User: The target is the MTTase N-terminal domain of Xylella fastidiosa tRNA-2-methylthio-N(6)-dimethylallyladenosine synthase.

Target sequence: GKLFIKTHGCQMNEYDSAKMADVLTTTEALELTDNPEEADIILINTCSIREKAQEKVFSQLGRWRALKTNGRDVIIGVGGCVASQEGETIVKRAPYVDLVFGPQTLHRLPDMIRARRE

Starting minibinder: MSKREARRRLRRMLRLLRKRGRKKGGIYLISELKIMYRIKEALKNSKKMSEEELEREAEYLKRQMKREFKKLERHFPEDREQFRELIERLEKI

In silico complex, binder last:
């Protein structure tokens, strides 16, 4: 399958996104793509969901929502420093998101993706 | 009394979900977050709900939590015993 990762711009997020790519391409037979419309798994990695950054994240998620209704089983994940603290906001504004993960749980993504697909 | 008991059960269920994901950053399926949100809504609205409505909601959410924990147990072999303990505690609620 194909993996698309959207990274918001700090050095720590770039590092975490590289780790996400490594973990998932090594263990899940996934290839990176630059095109979210081709992806079976879409991850957005952000350091925080502050008001301005939050709106960008939810706007982007809204664009990807349509990909899930297209007859394809697309998994959307939201990562970052505040993912567990902002779960209520994600449930309210983007209930089509499949999983939420923090930066210290990247190694758990393969297991969580398998749990989601069950 | 029955409402008081139902609210107590919902609070205990909420603590179990929070405990499961408390480790740094956590990782949750959205289905788990949706359960957590519904527990909070039921507690918030409990004064406006009948005893029967609140009991049905608590039982429904308990079944959904158990389903999610069993799924996670199957897919997280490193944490299988931890999920078994969570399920056992949930069954006593």
């Amino acid at each position: 399958g194909k993996l698309f990762i959207k990274t918001h711009g700090c050095q720590m997020n770039e590092y975490d996104s590289a780790k996400m790519a490594d973990v998932l391409t090594t263990t899940e037979a996934l290839e990176l793509t630059d095109n979210p419309e081709e992806a079976d798994i879409i991850l957005i990695n952000t350091c925080s969901i502050r008001e301005k950054a939050q709106e960008k994240v939810f706007s982007q998620l809204g664009r990807w929502r349509a990909l899930k209704t297209n007859g394809r089983d697309v998994i959307i994940g939201v990562g970052g420093c505040v993912a567990s603290q902002e779960g209520e906001t994600i449930v309210k504004r983007a209930p089509y998101v499949d999983l939420v993960f923090g930066p210290q749980t990247l190694h758990r993504l393969p297991d969580m993706i398998r749990a989601r697909r069950e | 009394m029955s409402k008081r008991e139902a609210r107590r059960r919902l609070r205990r269920m909420l603590r179990l979900l929070r405990k499961r994901g408390r480790k740094k950053g956590g990782i949750y399926l959205i289905s788990e977050l949706k359960i957590m949100y519904r527990i909070k809504e039921a507690l918030k609205n409990s004064k406006k709900m009948s005893e029967e409505e609140l009991e049905r909601e608590a039982e429904y959410l308990k079944r959904q939590m158990k389903r999610e924990f069993k799924k996670l147990e199957r897919h997280f072999p490193e944490d299988r015993e931890q999920f078994r303990e969570l399920i056992e505690r949930l069954e006593k609620i």

Advisor: All structures and outcomes here are computed predictions, and real binding may differ.

User: The first round is Leu72Lys, in the binder's third helix, where leucine rests against target Met112. True or false: this variant is predicted to outperform the starting design.

Advisor: False, it is predicted to underperform. Lysine finds no lasting contact, probably because a charged side chain is a poor partner for nonpolar methionine. The start remains the running best.

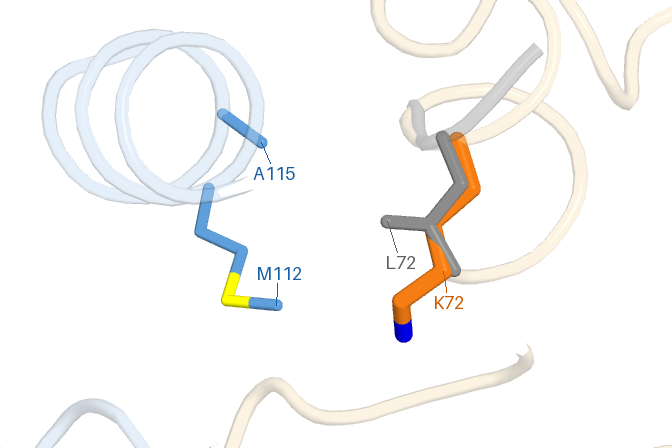
Leu72Lys near target Met112 and Ala115, with the old side chain gray, the new one orange and target residues blue. Each close-up shows one of several predicted models, with close polar atoms joined by dashes; the text counts only contacts that most of the models share.

User: Is Lys34Val/Lys71Asn/Phe76Trp harmful or helpful? Binder Lys34 touches target Val91 and Pro95, Lys71 meets target Ala115 and Glu118, and Phe76 lies against target Arg108, Asp111 and Met112.

Advisor: Very harmful, by prediction. The binder can no longer be placed with confidence, so no new contacts can be read and no single swap blamed.

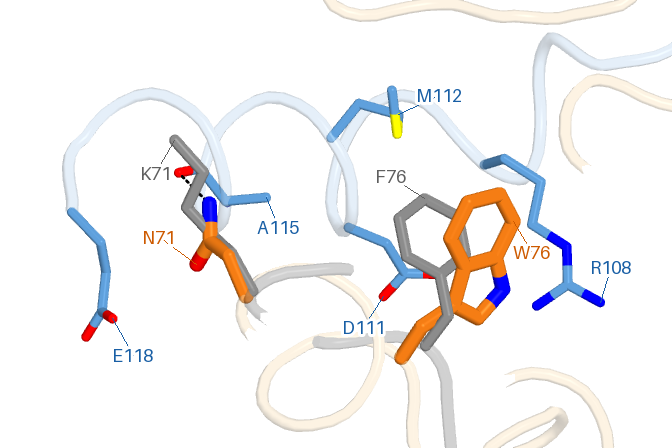
Phe76Trp and Lys71Asn with target Arg108, Met112 and Glu118.

User: Does Lys24His/Ile27Ser/Tyr37Arg damage the interface? Binder Lys24 grazes target Gln104 and Thr105, loop residue Ile27 nestles among target Phe101, Thr105, Arg108, Leu109 and Met112, and Tyr37 covers target Glu88, Val91 and Lys92.

Advisor: No, predicted binding improves slightly, making this the running best. His24 skims target Thr105 and Arg108, Ser27 keeps target Thr105 and Met112, and Arg37 keeps target Val91 and Lys92. These sparser contacts do not explain the gain.

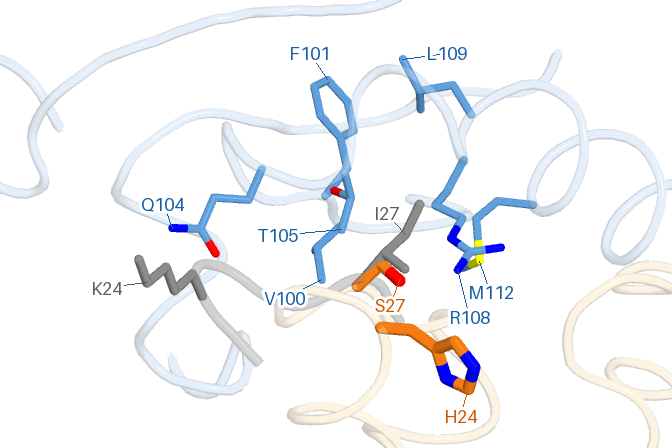
Ile27Ser and Lys24His with target Phe101, Thr105 and Met112.

User: Next is Tyr28His/Ile30Val/His75Tyr. Binder Tyr28 and Ile30 pair backbones with target Val100 and Asp98, and Ile30 also touches target Val91 and Val97. Binder His75 hydrogen-bonds to target Glu118. True or false: modelled binding falls below the running best.

Advisor: True, it is expected to bind less well. The backbone pairing survives, but Val30 loses target Val91 while gaining Leu99, and Tyr75 lacks the hydrogen bond. Either loss could contribute.

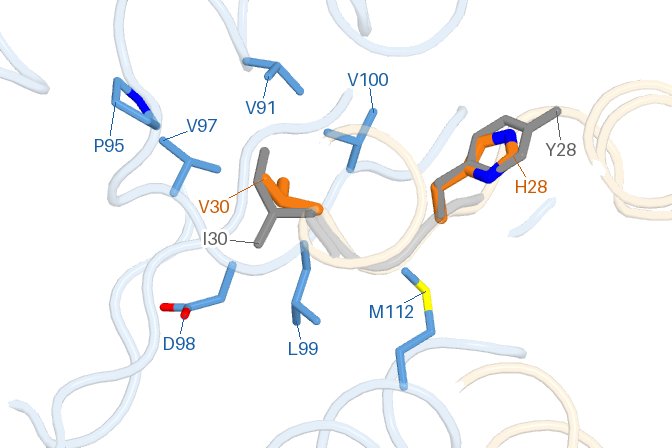
Ile30Val and Tyr28His with target Val91, Asp98 and Val100.

User: Binder Gly26 brushes target Val100 and Thr105, while Asp79 forms a salt bridge with target Arg108. True or false: Gly26His/Asp79Glu is predicted to beat the running best.

Advisor: False, the prediction is a tie, so neither swap is kept. His26 reaches target Ser84 and Glu79 retains the bridge, but binder Leu29 loses target Met112 and Arg116, perhaps offsetting any gain.

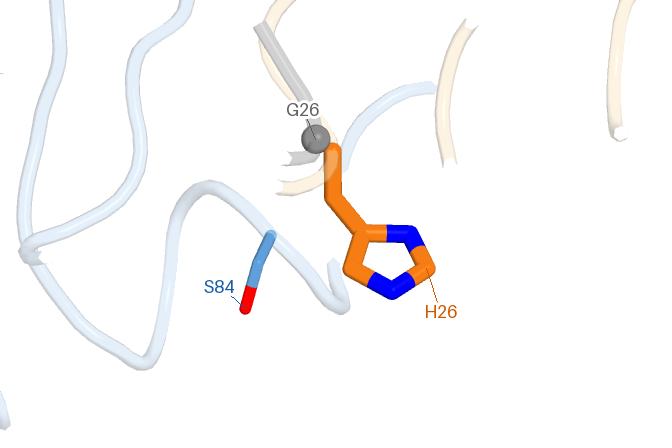
Gly26His beside target Ser84.

User: Does Arg18Asn/Lys71Tyr/His75Trp help or harm the complex? Binder Arg18 has no regular target partner. In the third helix, Lys71 and His75 both touch target Ala115 and Glu118, and His75 also meets target Arg114.

Advisor: It harms the predicted complex greatly, leaving no reliable binding arrangement. Two bulky rings a helical turn apart may crowd this patch, though neither is tested alone.

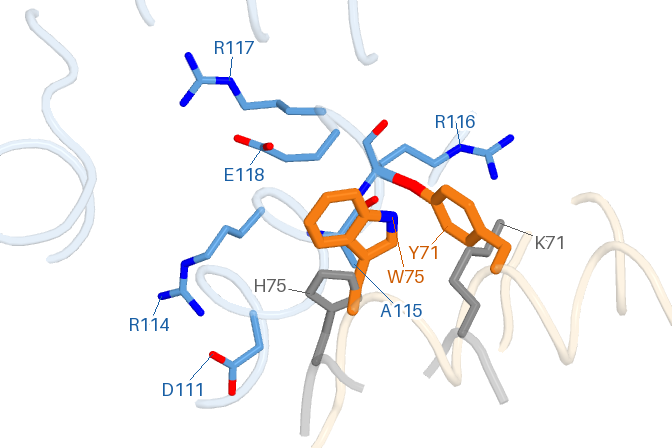
His75Trp and Lys71Tyr with target Arg114, Ala115 and Glu118.

User: Can you tell me whether Tyr28Met/Ile30Met damages the interface? Binder Tyr28 lies on target Val100, and Ile30, opening the second helix, touches target Val91, Val97 and Asp98.

Advisor: No, binding is expected to benefit, and this becomes the running best. Both backbone bonds persist, Met30 adds target Ile90 and Pro95, and binder Ser27 gains hydrogen bonds to target Thr105 and the Gly102 backbone. Long, flexible Met30 plausibly fills its nonpolar patch better, although the two swaps cannot be credited separately.

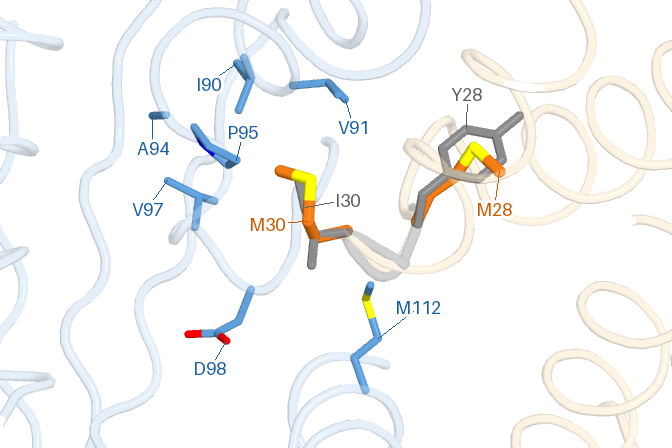
Ile30Met and Tyr28Met with target Ile90, Val91, Pro95 and Met112.

User: Binder Ser27 makes those hydrogen bonds and touches target Phe101 and Met112, while Lys40 pairs with target Glu88. True or false: Ser27Met/Lys40Arg weakens predicted binding.

Advisor: False, it is modelled to bind about as well, and the running best stands. Arg40 preserves the salt bridge. Met27 gives up the hydrogen bonds for packing that extends to target Arg108 and Leu109, possibly a near-even trade.

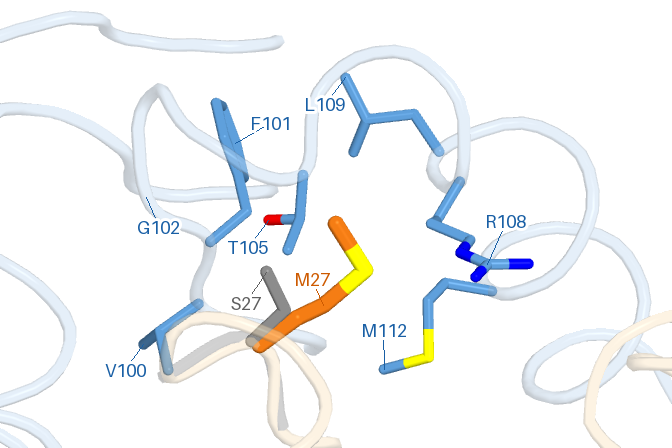
Ser27Met with target Phe101, Thr105, Leu109 and Met112.

User: Binder His75 sits against target Arg114 and Ala115 and hydrogen-bonds to Glu118. True or false: His75Glu is predicted to outperform the running best.

Advisor: False, it is predicted to do worse. Glu75 gains a salt bridge with target Arg114, but loses the hydrogen bond and puts negative charge beside target Glu118. Those costs may outweigh the bridge.

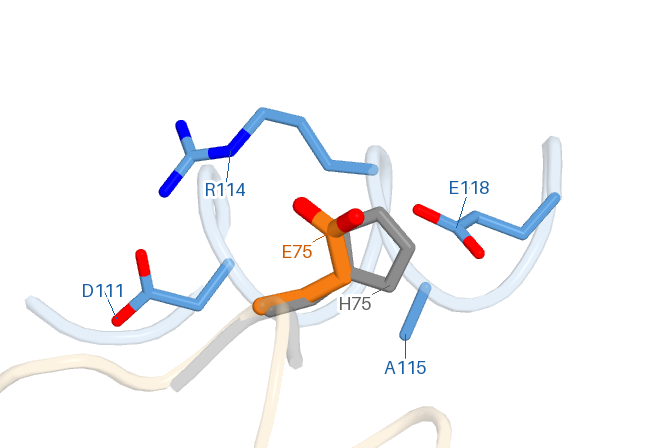
His75Glu with target Arg114, Ala115 and Glu118.

User: Is Met28Val/Leu33Gln/His75Asn harmful or helpful? Binder Met28 pairs with target Val100, Leu33 touches target Gly87, Val91 and Val100, and His75 bonds to target Glu118.

Advisor: Harmful, according to the prediction. Val28 and Asn75 preserve those bonds, but Gln33 loses target Val100. A polar amide may suit that greasy surface poorly, though the other swaps could also matter.

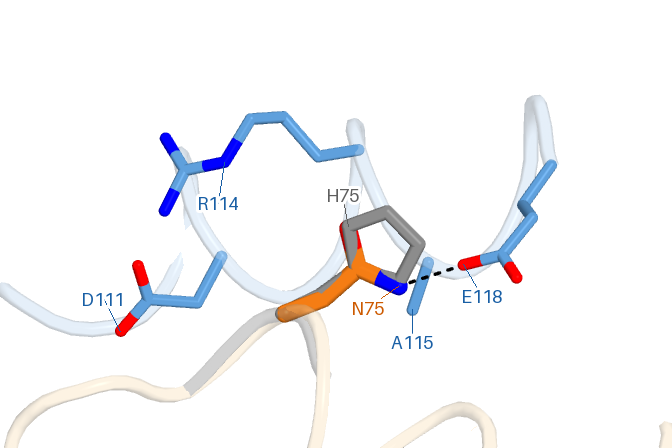
His75Asn with target Arg114, Ala115 and Glu118.

User: Would Met28Tyr/Arg37Tyr/Lys47Asp damage the interface? Binder Met28 holds the target's Val100 backbone, Arg37 touches target Val91 and Lys92, and Lys47 makes no consistent contact.

Advisor: No, predicted binding holds about level, and the swaps are not kept. Tyr28 adds packing against target Val100, Tyr37 adds target Glu88, and Asp47 stays unengaged. Binder Met30 loses target Ile90 and Leu33 loses target Val91, which may cancel the additions.

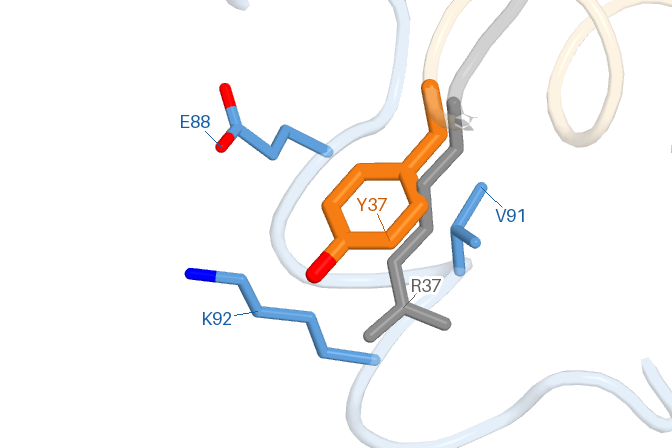
Arg37Tyr with target Glu88, Val91 and Lys92.

User: This round is Met28Trp/His75Phe/Pro77Lys. Binder Met28 and His75 bond to target Val100 and Glu118, and Pro77 grazes target Asp111. True or false: the binder is no longer expected to bind as well.

Advisor: False, computed binding is about equal, leaving the running best unchanged. Phe75 keeps the packing without the hydrogen bond, Lys77 has no partner, and Trp28 reaches target Glu86, as do binder Arg18 and Met36. Those contacts may compensate for the lost bond.

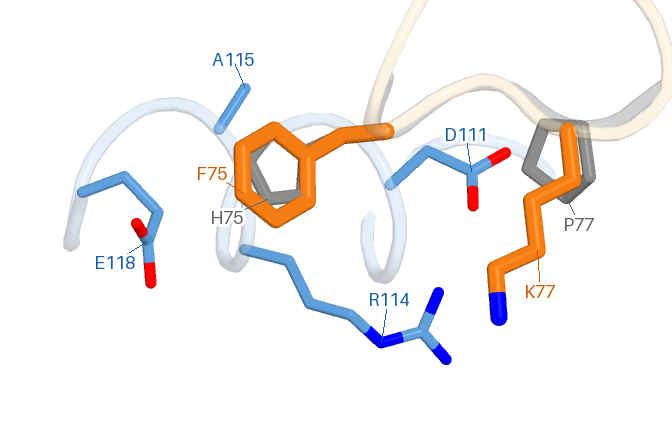
His75Phe and Pro77Lys with target Asp111, Arg114 and Glu118.

User: Binder loop residue Asp79 forms a salt bridge with target Arg108. True or false: Asp79Glu alone would improve predicted binding.

Advisor: False, it is predicted to fall slightly short. The bridge remains, but binder Arg74 loses its own with target Glu118. The longer side chain may shift the binder a little.

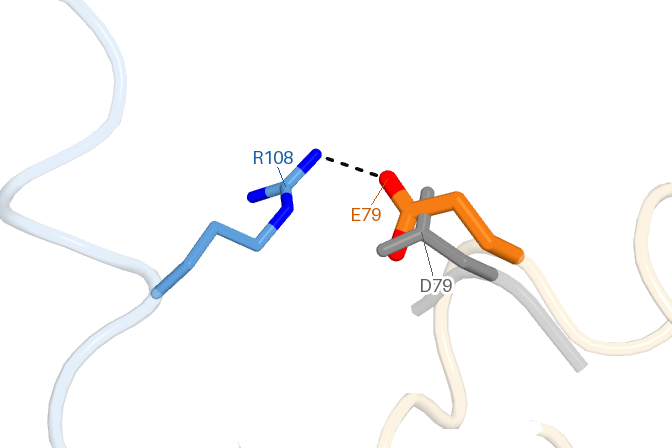
Asp79Glu beside target Arg108.

User: Is Ser27Ile helpful or harmful? The binder's serine touches target Phe101 and Met112 and hydrogen-bonds to Gly102 and Thr105.

Advisor: Neither, the prediction is roughly neutral, so serine stays. Ile27 packs more widely, reaching target Arg108 and Leu109, which seems to balance the lost hydrogen bonds.

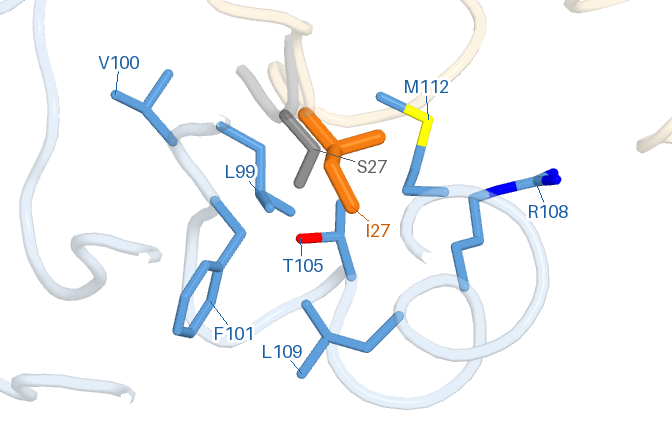
Ser27Ile with target Phe101, Thr105, Arg108 and Leu109.

User: Does Ser27Met alone, replacing the same hydrogen-bonding serine, damage the interface?

Advisor: Yes, predicted binding suffers slightly. Met27 touches the same target residues as isoleucine, so its contacts do not explain the difference. Binder Arg37 now lies near the like charge of target Lys92, a possible small penalty.

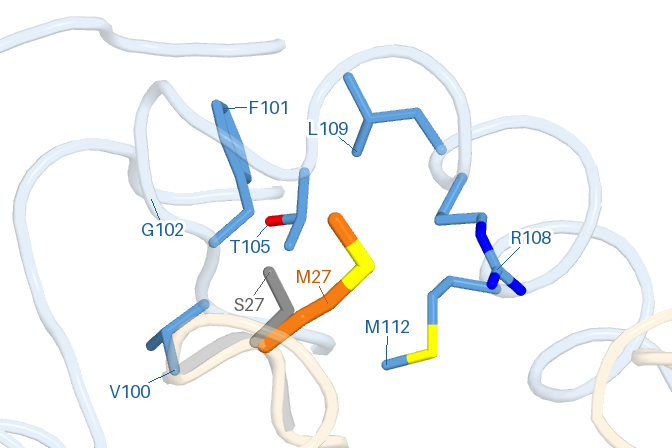
Ser27Met with target Phe101, Gly102, Thr105 and Met112.

User: In the binder's loops, Gly26 skims target Ala83 and Val100, Leu29 rests on target Met112, and Pro77 brushes target Asp111. True or false: Gly26Val/Leu29Tyr/Pro77Lys lowers modelled binding.

Advisor: True, it is expected to bind far less well. Val26 meets target Arg108, Tyr29 adds target Leu99 and a hydrogen bond to the Met112 backbone, and Lys77 is unengaged, while binder Ser27 loses target Met112. Pro77Lys appears in an earlier tie, so extra bulk at 26 or 29 seems the likelier cause.

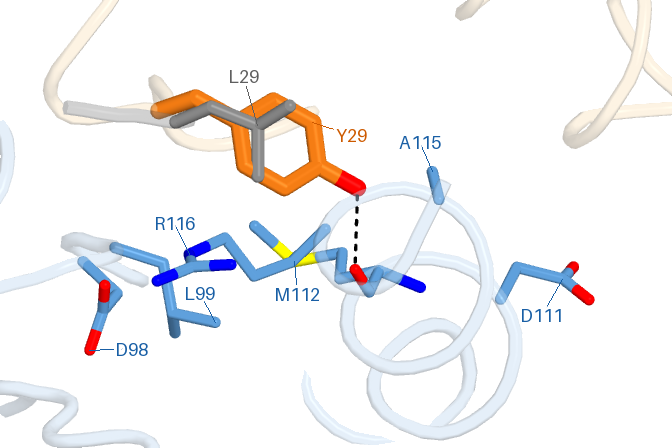
Leu29Tyr with target Leu99, Met112 and Arg116.

User: Binder Met28 pairs backbones with target Val100. True or false: Met28Ile is predicted to surpass the running best.

Advisor: False, it is predicted to underperform. The pairing persists, but binder Met30 loses target Ile90 and Leu33 loses target Val100. Branching close to the backbone may disturb the loop, which would also fit the poorer variant containing Val28.

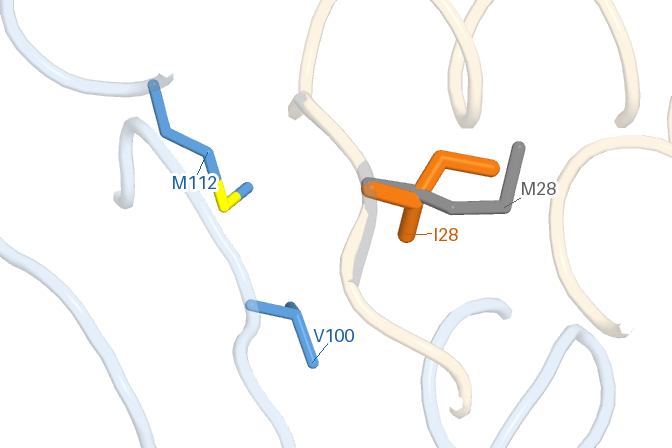
Met28Ile with target Val100 and Met112.

User: Does His24Gln/Ser27Trp/Lys40Asn help or harm? The binder's His24 backbone bonds to target Thr105, Ser27 bonds to target Gly102 and Thr105, and Lys40 bridges to target Glu88.

Advisor: Neither, predicted binding is about the same, and the running best holds. Gln24 hydrogen-bonds to target Arg108, Trp27 lies against target Phe101, Thr105 and Met112, and Asn40 loses the bridge. Gains and losses apparently balance.

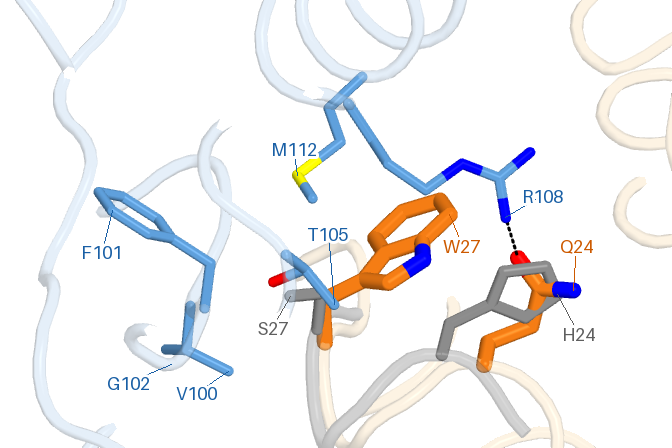
Ser27Trp and His24Gln with target Phe101, Thr105 and Arg108.

User: Can you say whether Arg37Tyr alone damages the interface? This arginine, in the binder's second helix, touches target Val91 and Lys92.

Advisor: No, predicted binding benefits slightly, and the swap is kept. Tyr37 retains both contacts and adds target Glu88. Its neutral ring probably covers this helix surface without bringing positive charge near target Lys92.

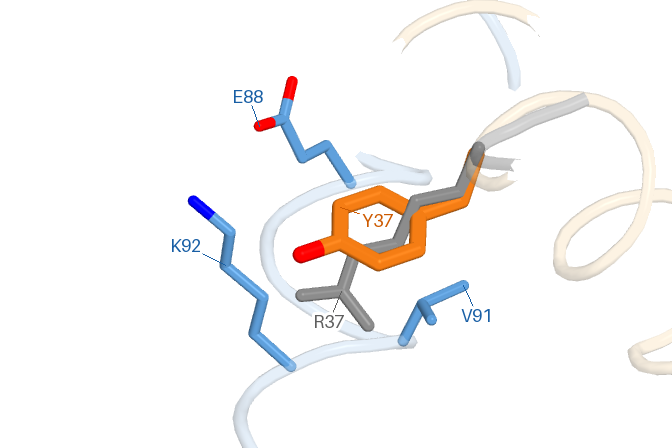
Arg37Tyr with target Glu88, Val91 and Lys92.

User: Which design is best overall?

Advisor: It carries Lys24His/Ile27Ser/Tyr28Met/Ile30Met, with the original Tyr37 restored. Its interface is confidently modelled, and it is predicted to bind far better than the start.

Final sequence: MSKREARRRLRRMLRLLRKRGRKHGGSMLMSELKIMYRIKEALKNSKKMSEEELEREAEYLKRQMKREFKKLERHFPEDREQFRELIERLEKI

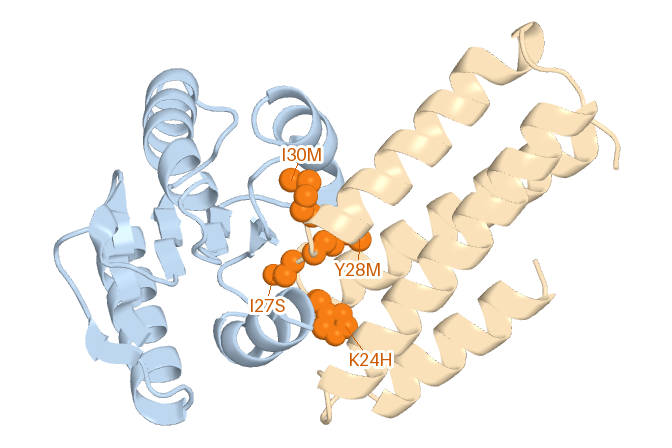
The final complex, with the target pale blue, the binder pale orange and side chains that differ from the start as orange spheres.

User: What does this target want from a binder?

Advisor: The predictions favor backbone pairing from binder positions 28 and 30 to the target strand at Val100 and Asp98, surrounded by nonpolar packing. Methionine at 30 reaches target Ile90 and Pro95, Leu29 and Leu33 cover target Met112 and Val100, and tyrosine slightly outdoes arginine at 37. Position 28 suits methionine and can accommodate large aromatics, while 27 works with either hydrogen-bonding serine or well-packed isoleucine.

Along the target's stretch from Arg108 to Glu118, the favored design keeps binder Lys71, Leu72, His75 and Phe76. Complementary charges flank them, with binder Arg74 meeting target Glu118, and binder Glu78 and Asp79 meeting target Arg108.

The predictions disfavor lysine at 72, glutamate at 75, isoleucine at 28 and, mildly, glutamate at 79. Combined swaps suggest, less certainly, avoiding a polar residue at 33, added bulk at 26 and 29 together, and replacing Lys71 while putting tryptophan at 75 or 76.